A tyrosine midway along a helix, flanked by hydrophobic side chains with charged ones beyond, marked the site on molybdenum cofactor biosynthesis protein MoaB from TACK group archaea.

Target sequence: MPHETPNVEPVFAVLVTSDSRFEALLEGARYEDESGKLAREALGEAGFRVLGPVLLPNDELTIMGVASYIAERGLANSILIVGGTGASPRDVSSDAVEEMCDRLLPGFGEAFRALTREEDVAKSVLTRATAGTLGDAVIFAVPGNPSAVELAVKRIIAPVIRHLLGELNR

Starting 78-residue minibinder: MEKLSEDELRERDEEFLELLFEVNEELRKKGKKSGKKKLRKQWYISIANIFEYGDEGDKKFSKRTKKIAKKLEKKLKK

Structure prediction before any mutation:
């Protein structure tokens, strides 16, 4: 008989990273949070409990600190960072995941880029979308546009997250 | 230090995300009255305080997370 994987219910926290939206916040302006709202909606439609979204600046240390807090205190076992995965020096979410995680899951980025390539080769080349594990939590960083969020959640994260969390709790 | 029940610890931890949201909303309200540099500094002060609050009690952060929190505090002194 195969070994059984523990049944771990996913709880997501959504973090949105955007310097332009953070600057708007500091100016007292409202901003559209289409991608954060979509992430929450897509995860909720898949049947997962979702916390957030919460807006952060594009600051690697802040992203690492907030994500580590959430994971270590058990507030969520799955963290979705929306934004900061491009090629710009200001895109630091992928760097934060790579630095903070115990192990990287290169298959996530590979799957994301393969699916993105079907629609747009240039977007596939330019994204550094990635995932990793920290303790028994999983952390994903995906591009900030709505179509990328929908792709990552519906085509990759939702189908695999229960099995993945089960594997981390063996 | 008073030992919190599991329910009280859970409520404290759930406050973290609410506190982050509230910090953002409070700064938005001030954004038409104060300069961005001052508000950015206040944001980092608030985040550091939340980390300090979360490090108290029966559950402690790992060495990695404490190191990150200390680095965040150093940004506040500049």
């Amino acid at each position: 008989m195969p070994h059984e994987t523990p049944n771990v219910e996913p709880v997501f926290a959504v973090l949105v990273t955007s310097d332009s939206r953070f600057e708007a916040l500091l100016e007292g302006a409202r901003y559209e949070d289409e991608s954060g709202k979509l992430a929450r909606e897509a995860l909720g439609e898949a049947g997962f409990r979702v916390l957030g979204p919460v807006l952060l600046p594009n600051d690697e240390l802040t992203i690492m600190g907030v994500a580590s807090y959430i994971a270590e205190r058990g507030l969520a076992n799955s963290i979705l960072i929306v934004g900061g995965t491009g090629a710009s020096p200001r895109d630091v979410s992928s760097d934060a995941v790579e630095e903070m995680c115990d192990r990287l899951l290169p298959g996530f980025g590979e799957a994301f880029r393969a699916l993105t390539r079907e629609e747009d080769v240039a977007k596939s080349v330019l994204t550094r979308a990635t995932a990793g594990t920290l303790g028994d939590a999983v952390i994903f960083a995906v591009p900030g546009n709505p179509s990328a969020v929908e792709l990552a959640v519906k085509r990759i994260i939702a189908p695999v997250i229960r099995h993945l969390l089960g594997e981390l709790n063996r | 230090m008073e030992k919190l029940s599991e329910d009280e610890l859970r409520e404290r931890d759930e406050e973290f995300l609410e506190l982050l949201f509230e910090v953002n909303e409070e700064l938005r309200k001030k954004g038409k009255k104060s300069g961005k540099k001052k508000l950015r500094k206040q944001w980092y002060i608030s985040i550091a305080n939340i980390f300090e609050y979360g490090d108290e009690g029966d559950k402690k952060f790992s060495k990695r997370t404490k190191k990150i929190a200390k680095k965040l505090e150093k940004k506040l002194k500049k």

Every statement about binding here came from a prediction, with structures and outcomes alike computed rather than measured.

The binder's first helix lay against the target's Leu51, Val54, Ile70 and Leu75. Its second ran from the target's Phe22 and Leu26 to that tyrosine, Tyr69, and its third followed the target from Glu72 to Asp59. All swaps were in the binder, and each mutant was compared with the parent sequence, the best design up to that point.

## Phe16→His + Phe51→Lys

Both phenylalanines rested on the target's Val66 and Tyr69, with Phe16 also reaching its Ile70 and Leu75, and Phe51 its Gly65. The mutant was predicted to bind far less readily. It could not be placed reliably on the target, so its contacts were unknown. Polar side chains probably suited this hydrophobic patch poorly, though neither swap was tested alone.

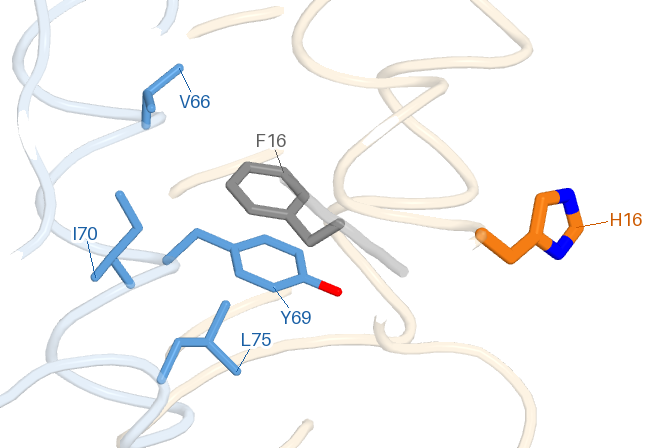
Phe16→His laid onto the earlier pose beside target Val66, Tyr69, Ile70 and Leu75, with the old side chain gray, the new one orange and the target's residues blue. Here and below, any dashes link polar atoms that lie close in one sampled model; the description keeps to bonds found in a majority of the models.

## Thr65→Gln

Thr65 touched the target's Ser68 and hydrogen-bonded to its Glu72. The swap left the modelled hold tighter and was carried forward. Gln65 hydrogen-bonded to the target's Ser68 and Gly65 backbone and lay against its Tyr69. The longer amide side chain apparently reached partners that threonine could not.

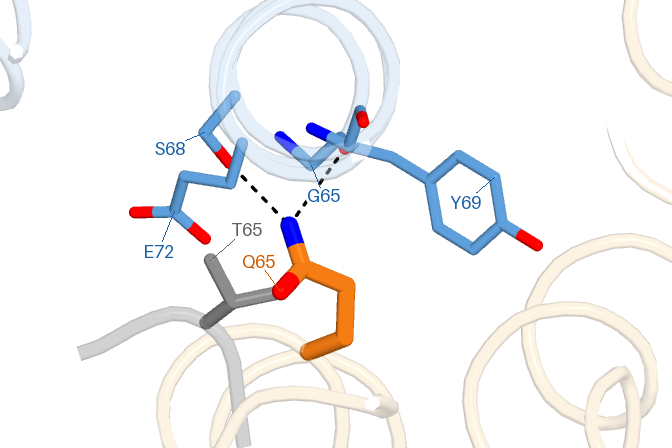
Thr65→Gln with target Gly65, Ser68, Tyr69 and Glu72.

## Arg10→Tyr + Leu27→Ile + Lys75→Arg

Arg10 had no lasting contact, Leu27 grazed the target's Leu25, and Lys75 formed a salt bridge with the target's Asp59. This mutant gained predicted affinity and became the parent sequence. Tyr10 met the target's Arg49, Ile27 met its Leu26, and Arg75 kept the bridge. Added packing may have helped, but the credit could not be divided.

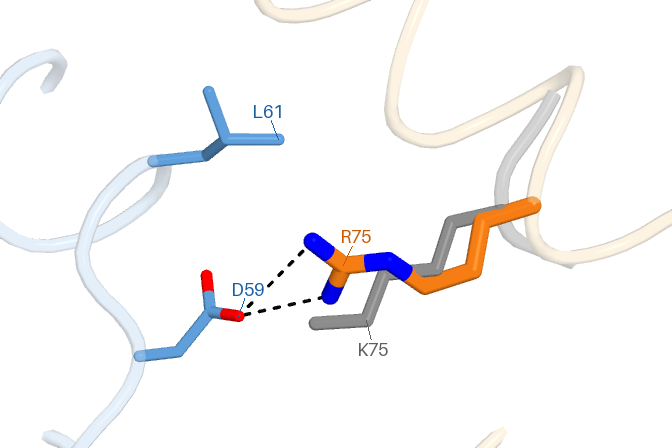
Lys75→Arg with target Asp59 and Leu61.

## Lys59→Gly

Lys59, in the binder's loop before the third helix, had no stable partner on the target. Computed binding was preserved, and the parent sequence stayed. Glycine made no contact either, and the binder's Phe61 left the target's Arg73, seemingly at little cost.

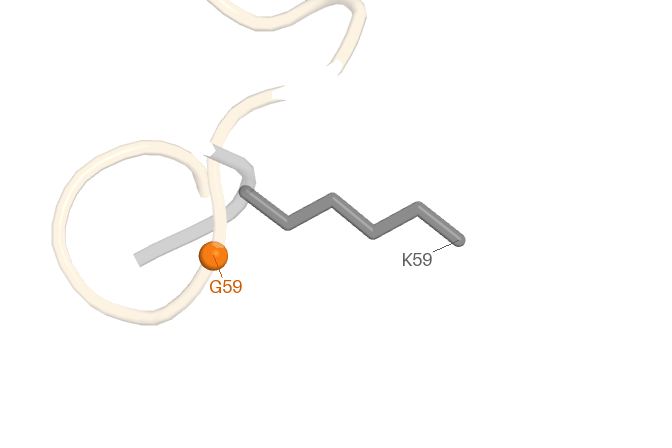
Lys59→Gly, with no target residue near enough to draw.

## Asp58→Ser

Asp58, in the same loop, also lacked a steady contact. For predicted binding, the swap was detrimental. Ser58 just brushed the target's Arg73, while the binder's Arg64 left the target's Ser68 and its Tyr44 gained a hydrogen bond to the target's Asp59. These mixed changes did not explain the result.

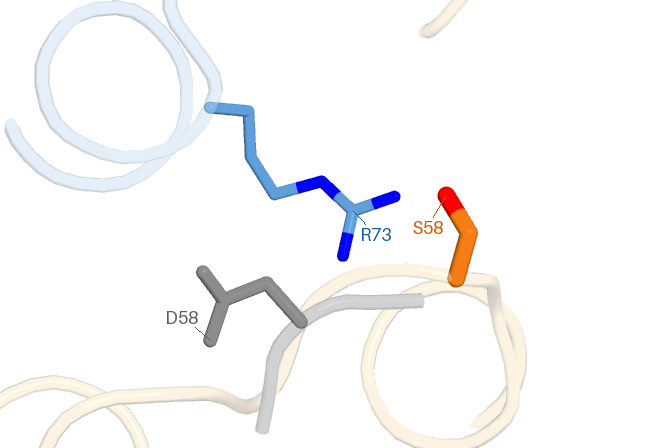
Asp58→Ser near target Arg73, with the old binder laid onto the new pose.

## Leu17→Phe + Leu72→Ile + Arg75→Ile

Leu17 sat on the target's Leu51 and Val54, Leu72 on its Leu61, and Arg75 paired with its Asp59. Together the swaps greatly reduced modelled binding. Phe17 additionally reached the target's Ala13, Gly52 and Ile70, but neither isoleucine held a contact. Losing the salt bridge and nearby packing plausibly loosened the third helix, and Phe17 may have contributed too.

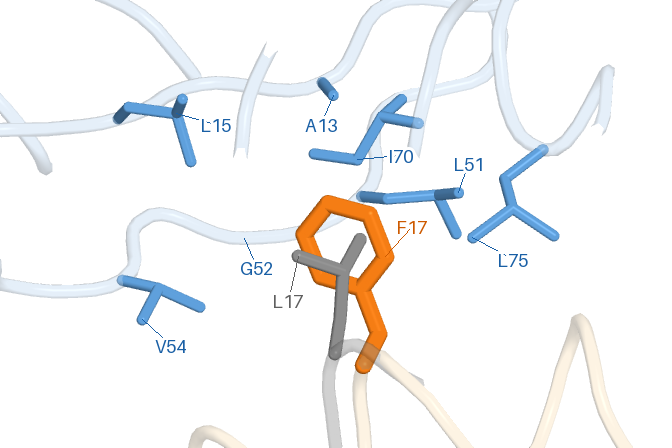
Leu17→Phe with target Ala13, Leu51, Gly52, Val54 and Ile70.

## Leu72→Arg

Leu72, on the third helix, leaned on the target's Leu61. With arginine there, the binder was expected to bind less readily. Arg72 only skimmed the target's Gly65, and both it and the binder's Ile68 were out of touch with the target's Leu61. A charged side chain was probably a poor cover for that leucine.

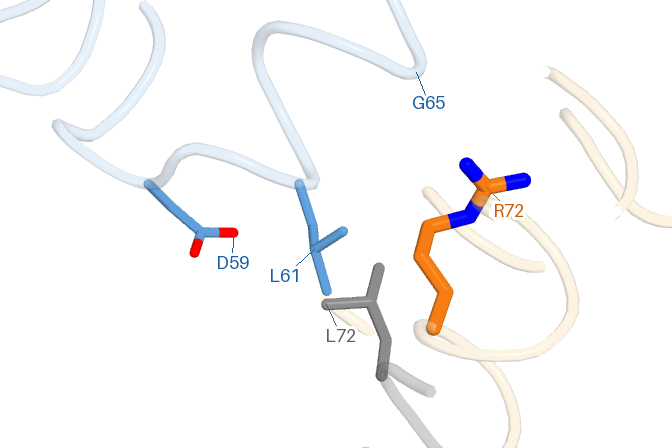
Leu72→Arg with target Asp59, Leu61 and Gly65.

## Leu72→Tyr

Here an aromatic ring replaced the same leucine against the target's Leu61. The predicted hold remained about as it was, and the swap was not kept. Tyr72 retained that contact and added packing and a hydrogen bond with the target's Thr62. Losses elsewhere, including the binder's Arg64 against the target's Ser68, may have offset the gain.

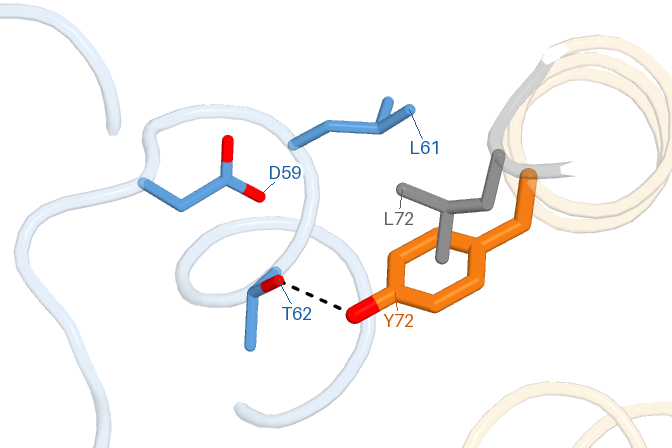
Leu72→Tyr with target Asp59, Leu61 and Thr62.

## Leu17→Phe + Trp43→His

Leu17 touched the target's Leu51 and Val54, while Trp43, on the second helix, spanned its Phe22, Leu56, Pro57 and Thr62. The mutant lost computed affinity. His43 kept only the target's Phe22 and Pro57, and Phe17 spread as before while the binder's Leu20 left the target's Val66. Either the smaller ring at 43 or the added bulk at 17 could have been responsible.

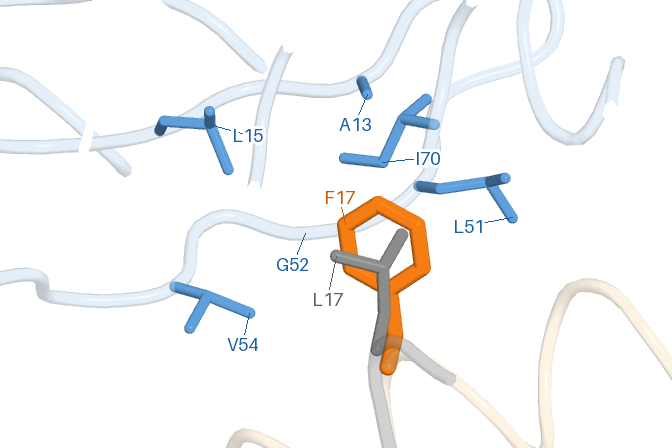
Leu17→Phe among target Ala13, Leu15, Leu51, Gly52, Val54 and Ile70.

## Asp7→Glu + Glu15→Met + Leu17→Phe

Of these first-helix residues, only Leu17 consistently touched the target, at Leu51 and Val54. Predicted binding was impaired. Glu7 and Met15 stayed clear of the target, Phe17 widened its contacts, and the binder's Leu20 again lost the target's Val66. The ring may have propped the helix away from the surface, although its effect was not isolated.

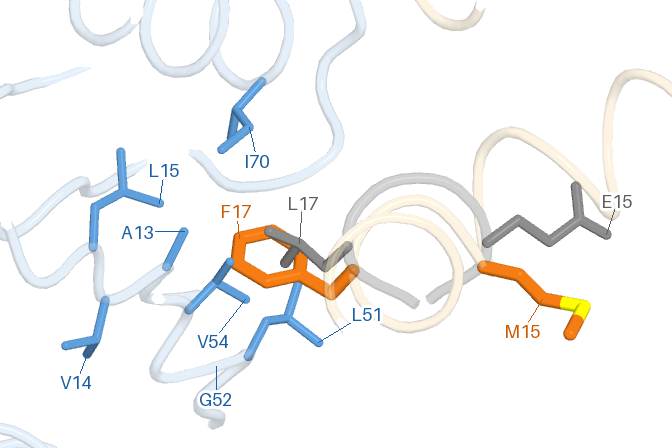
Leu17→Phe + Glu15→Met with target Ala13, Val14, Leu15, Leu51, Val54 and Ile70.

## Asp13→Ser + Asp55→Asn

Asp13, on the first helix, formed a salt bridge with the target's Arg49, and loop residue Asp55 did so with the target's Arg73. The pair proved detrimental to modelled binding. Ser13 touched the target's Leu51 and Leu75 and hydrogen-bonded to the latter's backbone, while Asn55 found no partner. Lost charge pairing was a likely cause, even though the binder's Asp7 took over the bridge to Arg49.

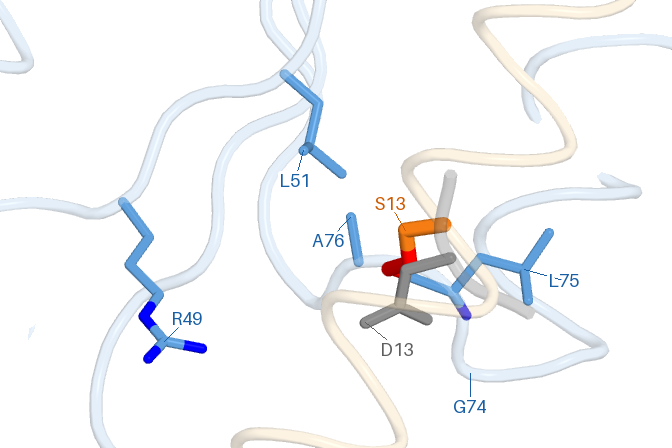
Asp13→Ser with target Arg49, Leu51, Gly74 and Leu75.

## Lys36→Leu + Ile68→Val

Lys36, on the second helix, bridged to the target's Glu23 and Glu27 and lay on its Leu26. Ile68, on the third, covered the target's Leu61 and Met64. The swaps sharply reduced predicted binding. Leu36 kept the packing without the salt bridges, and Val68 traded the target's Met64 for its Gly65. Both the missing charge and the shorter side chain could have mattered.

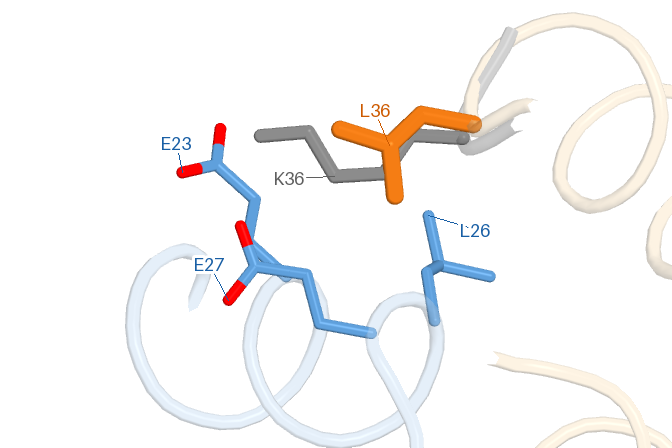
Lys36→Leu with target Glu23, Leu26 and Glu27.

## Gly31→Lys + Leu72→Trp

Gly31, on the first helix, lightly touched the target's Leu26, Glu27 and Gly28, and Leu72 rested on its Leu61. In the model, the binder now bound much less readily. Lys31 held no contact, while Trp72 lay on the target's Leu61 and Thr62 without tyrosine's hydrogen bond. The contacts gave no clear explanation, though extra bulk at either position was a possibility.

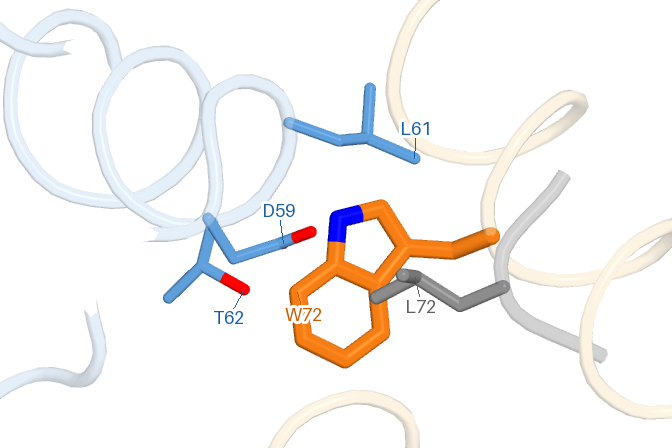
Leu72→Trp with target Asp59, Leu61 and Thr62.

## Asp55→Trp

Asp55 lay against the target's Arg73 in a salt bridge. The swap left the computed hold looser. Trp55 made no lasting contact, just as asparagine had made none, suggesting that the negative charge was what tied this loop position to the arginine.

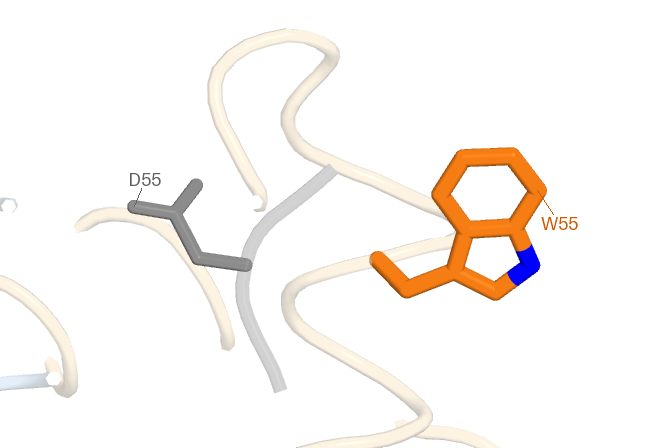
Asp55→Trp, with the old binder laid onto the new pose and no target residue near enough to draw.

## Phe51→Met + Leu72→Tyr

Phe51, on the second helix, sat on the target's Gly65 and Val66, and Leu72 on its Leu61. The mutant gained predicted affinity and became the parent sequence. Met51 kept those contacts and reached the target's Tyr69, Tyr72 again hydrogen-bonded to its Thr62, and the binder's Glu52 formed a salt bridge with the target's Arg73. Since Leu72→Tyr alone had been neutral, the gain probably came from methionine, by itself or with the tyrosine. Its flexible chain may have fitted the target helix better than a rigid ring.

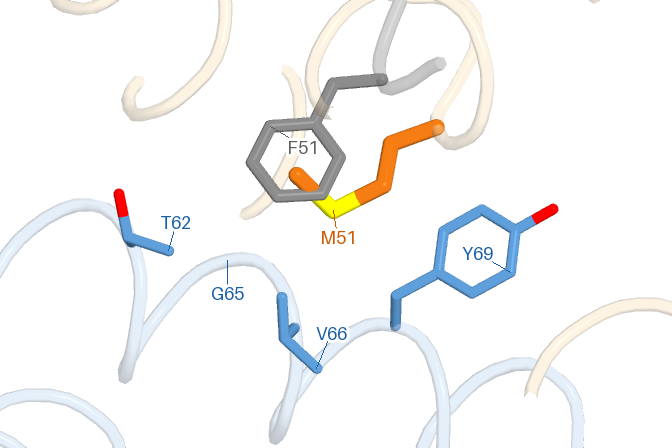
Phe51→Met with target Thr62, Gly65, Val66 and Tyr69.

## Leu17→Phe + Trp43→His + Met51→Phe

Leu17 touched the target's Leu51, Val54 and Ile70; Trp43 its Phe22, Leu56, Pro57 and Thr62; and Met51 its Gly65, Val66 and Tyr69. Modelled binding was severely impaired. Phe17 added the target's Ala13 and Gly52, and His43 lost its Leu56 and Thr62. Phe51 matched methionine's contacts, but the binder's Glu52 lost its salt bridge. The drop was consistent with repeating an unfavorable pair while undoing a helpful swap.

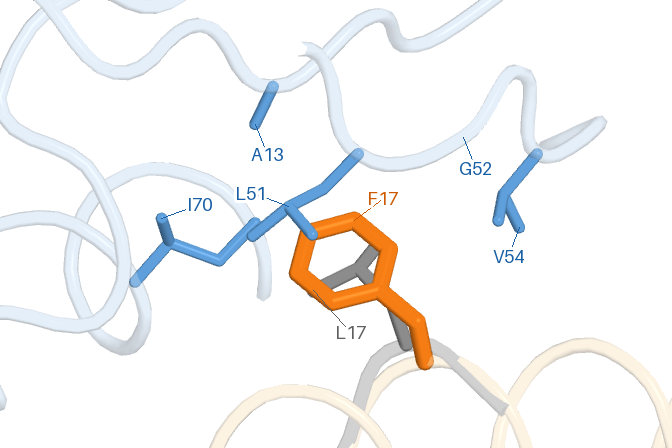
Leu17→Phe beside target Ala13, Leu51, Gly52, Val54 and Ile70.

## What the predictions favored

The best design carried Arg10→Tyr + Leu27→Ile + Phe51→Met + Thr65→Gln + Leu72→Tyr + Lys75→Arg. It had a confidently modelled interface and was predicted to bind far better than the start.

Final sequence: MEKLSEDELYERDEEFLELLFEVNEEIRKKGKKSGKKKLRKQWYISIANIMEYGDEGDKKFSKRQKKIAKKYEKRLKK

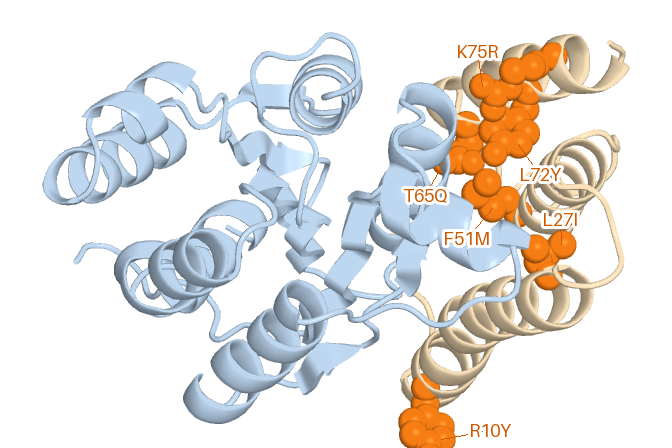
The final complex, with the target pale blue, the binder pale orange and the side chains changed from the start as orange spheres.

The predictions favored a hydrophobic center with side chains sized to fit. The binder's Phe16 and Met51 flanked the target's Tyr69, its Leu17 lay on the target's Leu51 and Val54, and its Trp43 covered the target's Phe22, Leu56 and Pro57. The target's Leu61 was best served by Ile68 with leucine or tyrosine at binder position 72. At binder position 65, glutamine was preferred, apparently for its hydrogen bonds to the target helix.

Around that center, they favored complementary charges on the binder: lysine at 36 for the target's Glu23 and Glu27, a basic residue at 75 for its Asp59, and an acidic residue at 52 or 55 for its Arg73. They disfavored mutants that removed those charges, put polar or charged side chains at binder positions 16 and 51, or placed arginine at 72 or serine at 58. Every mutant with Phe17 or His43 also fell in predicted binding, always alongside other swaps. Phe17 touched more of the target each time, so wider contact alone was a poor guide.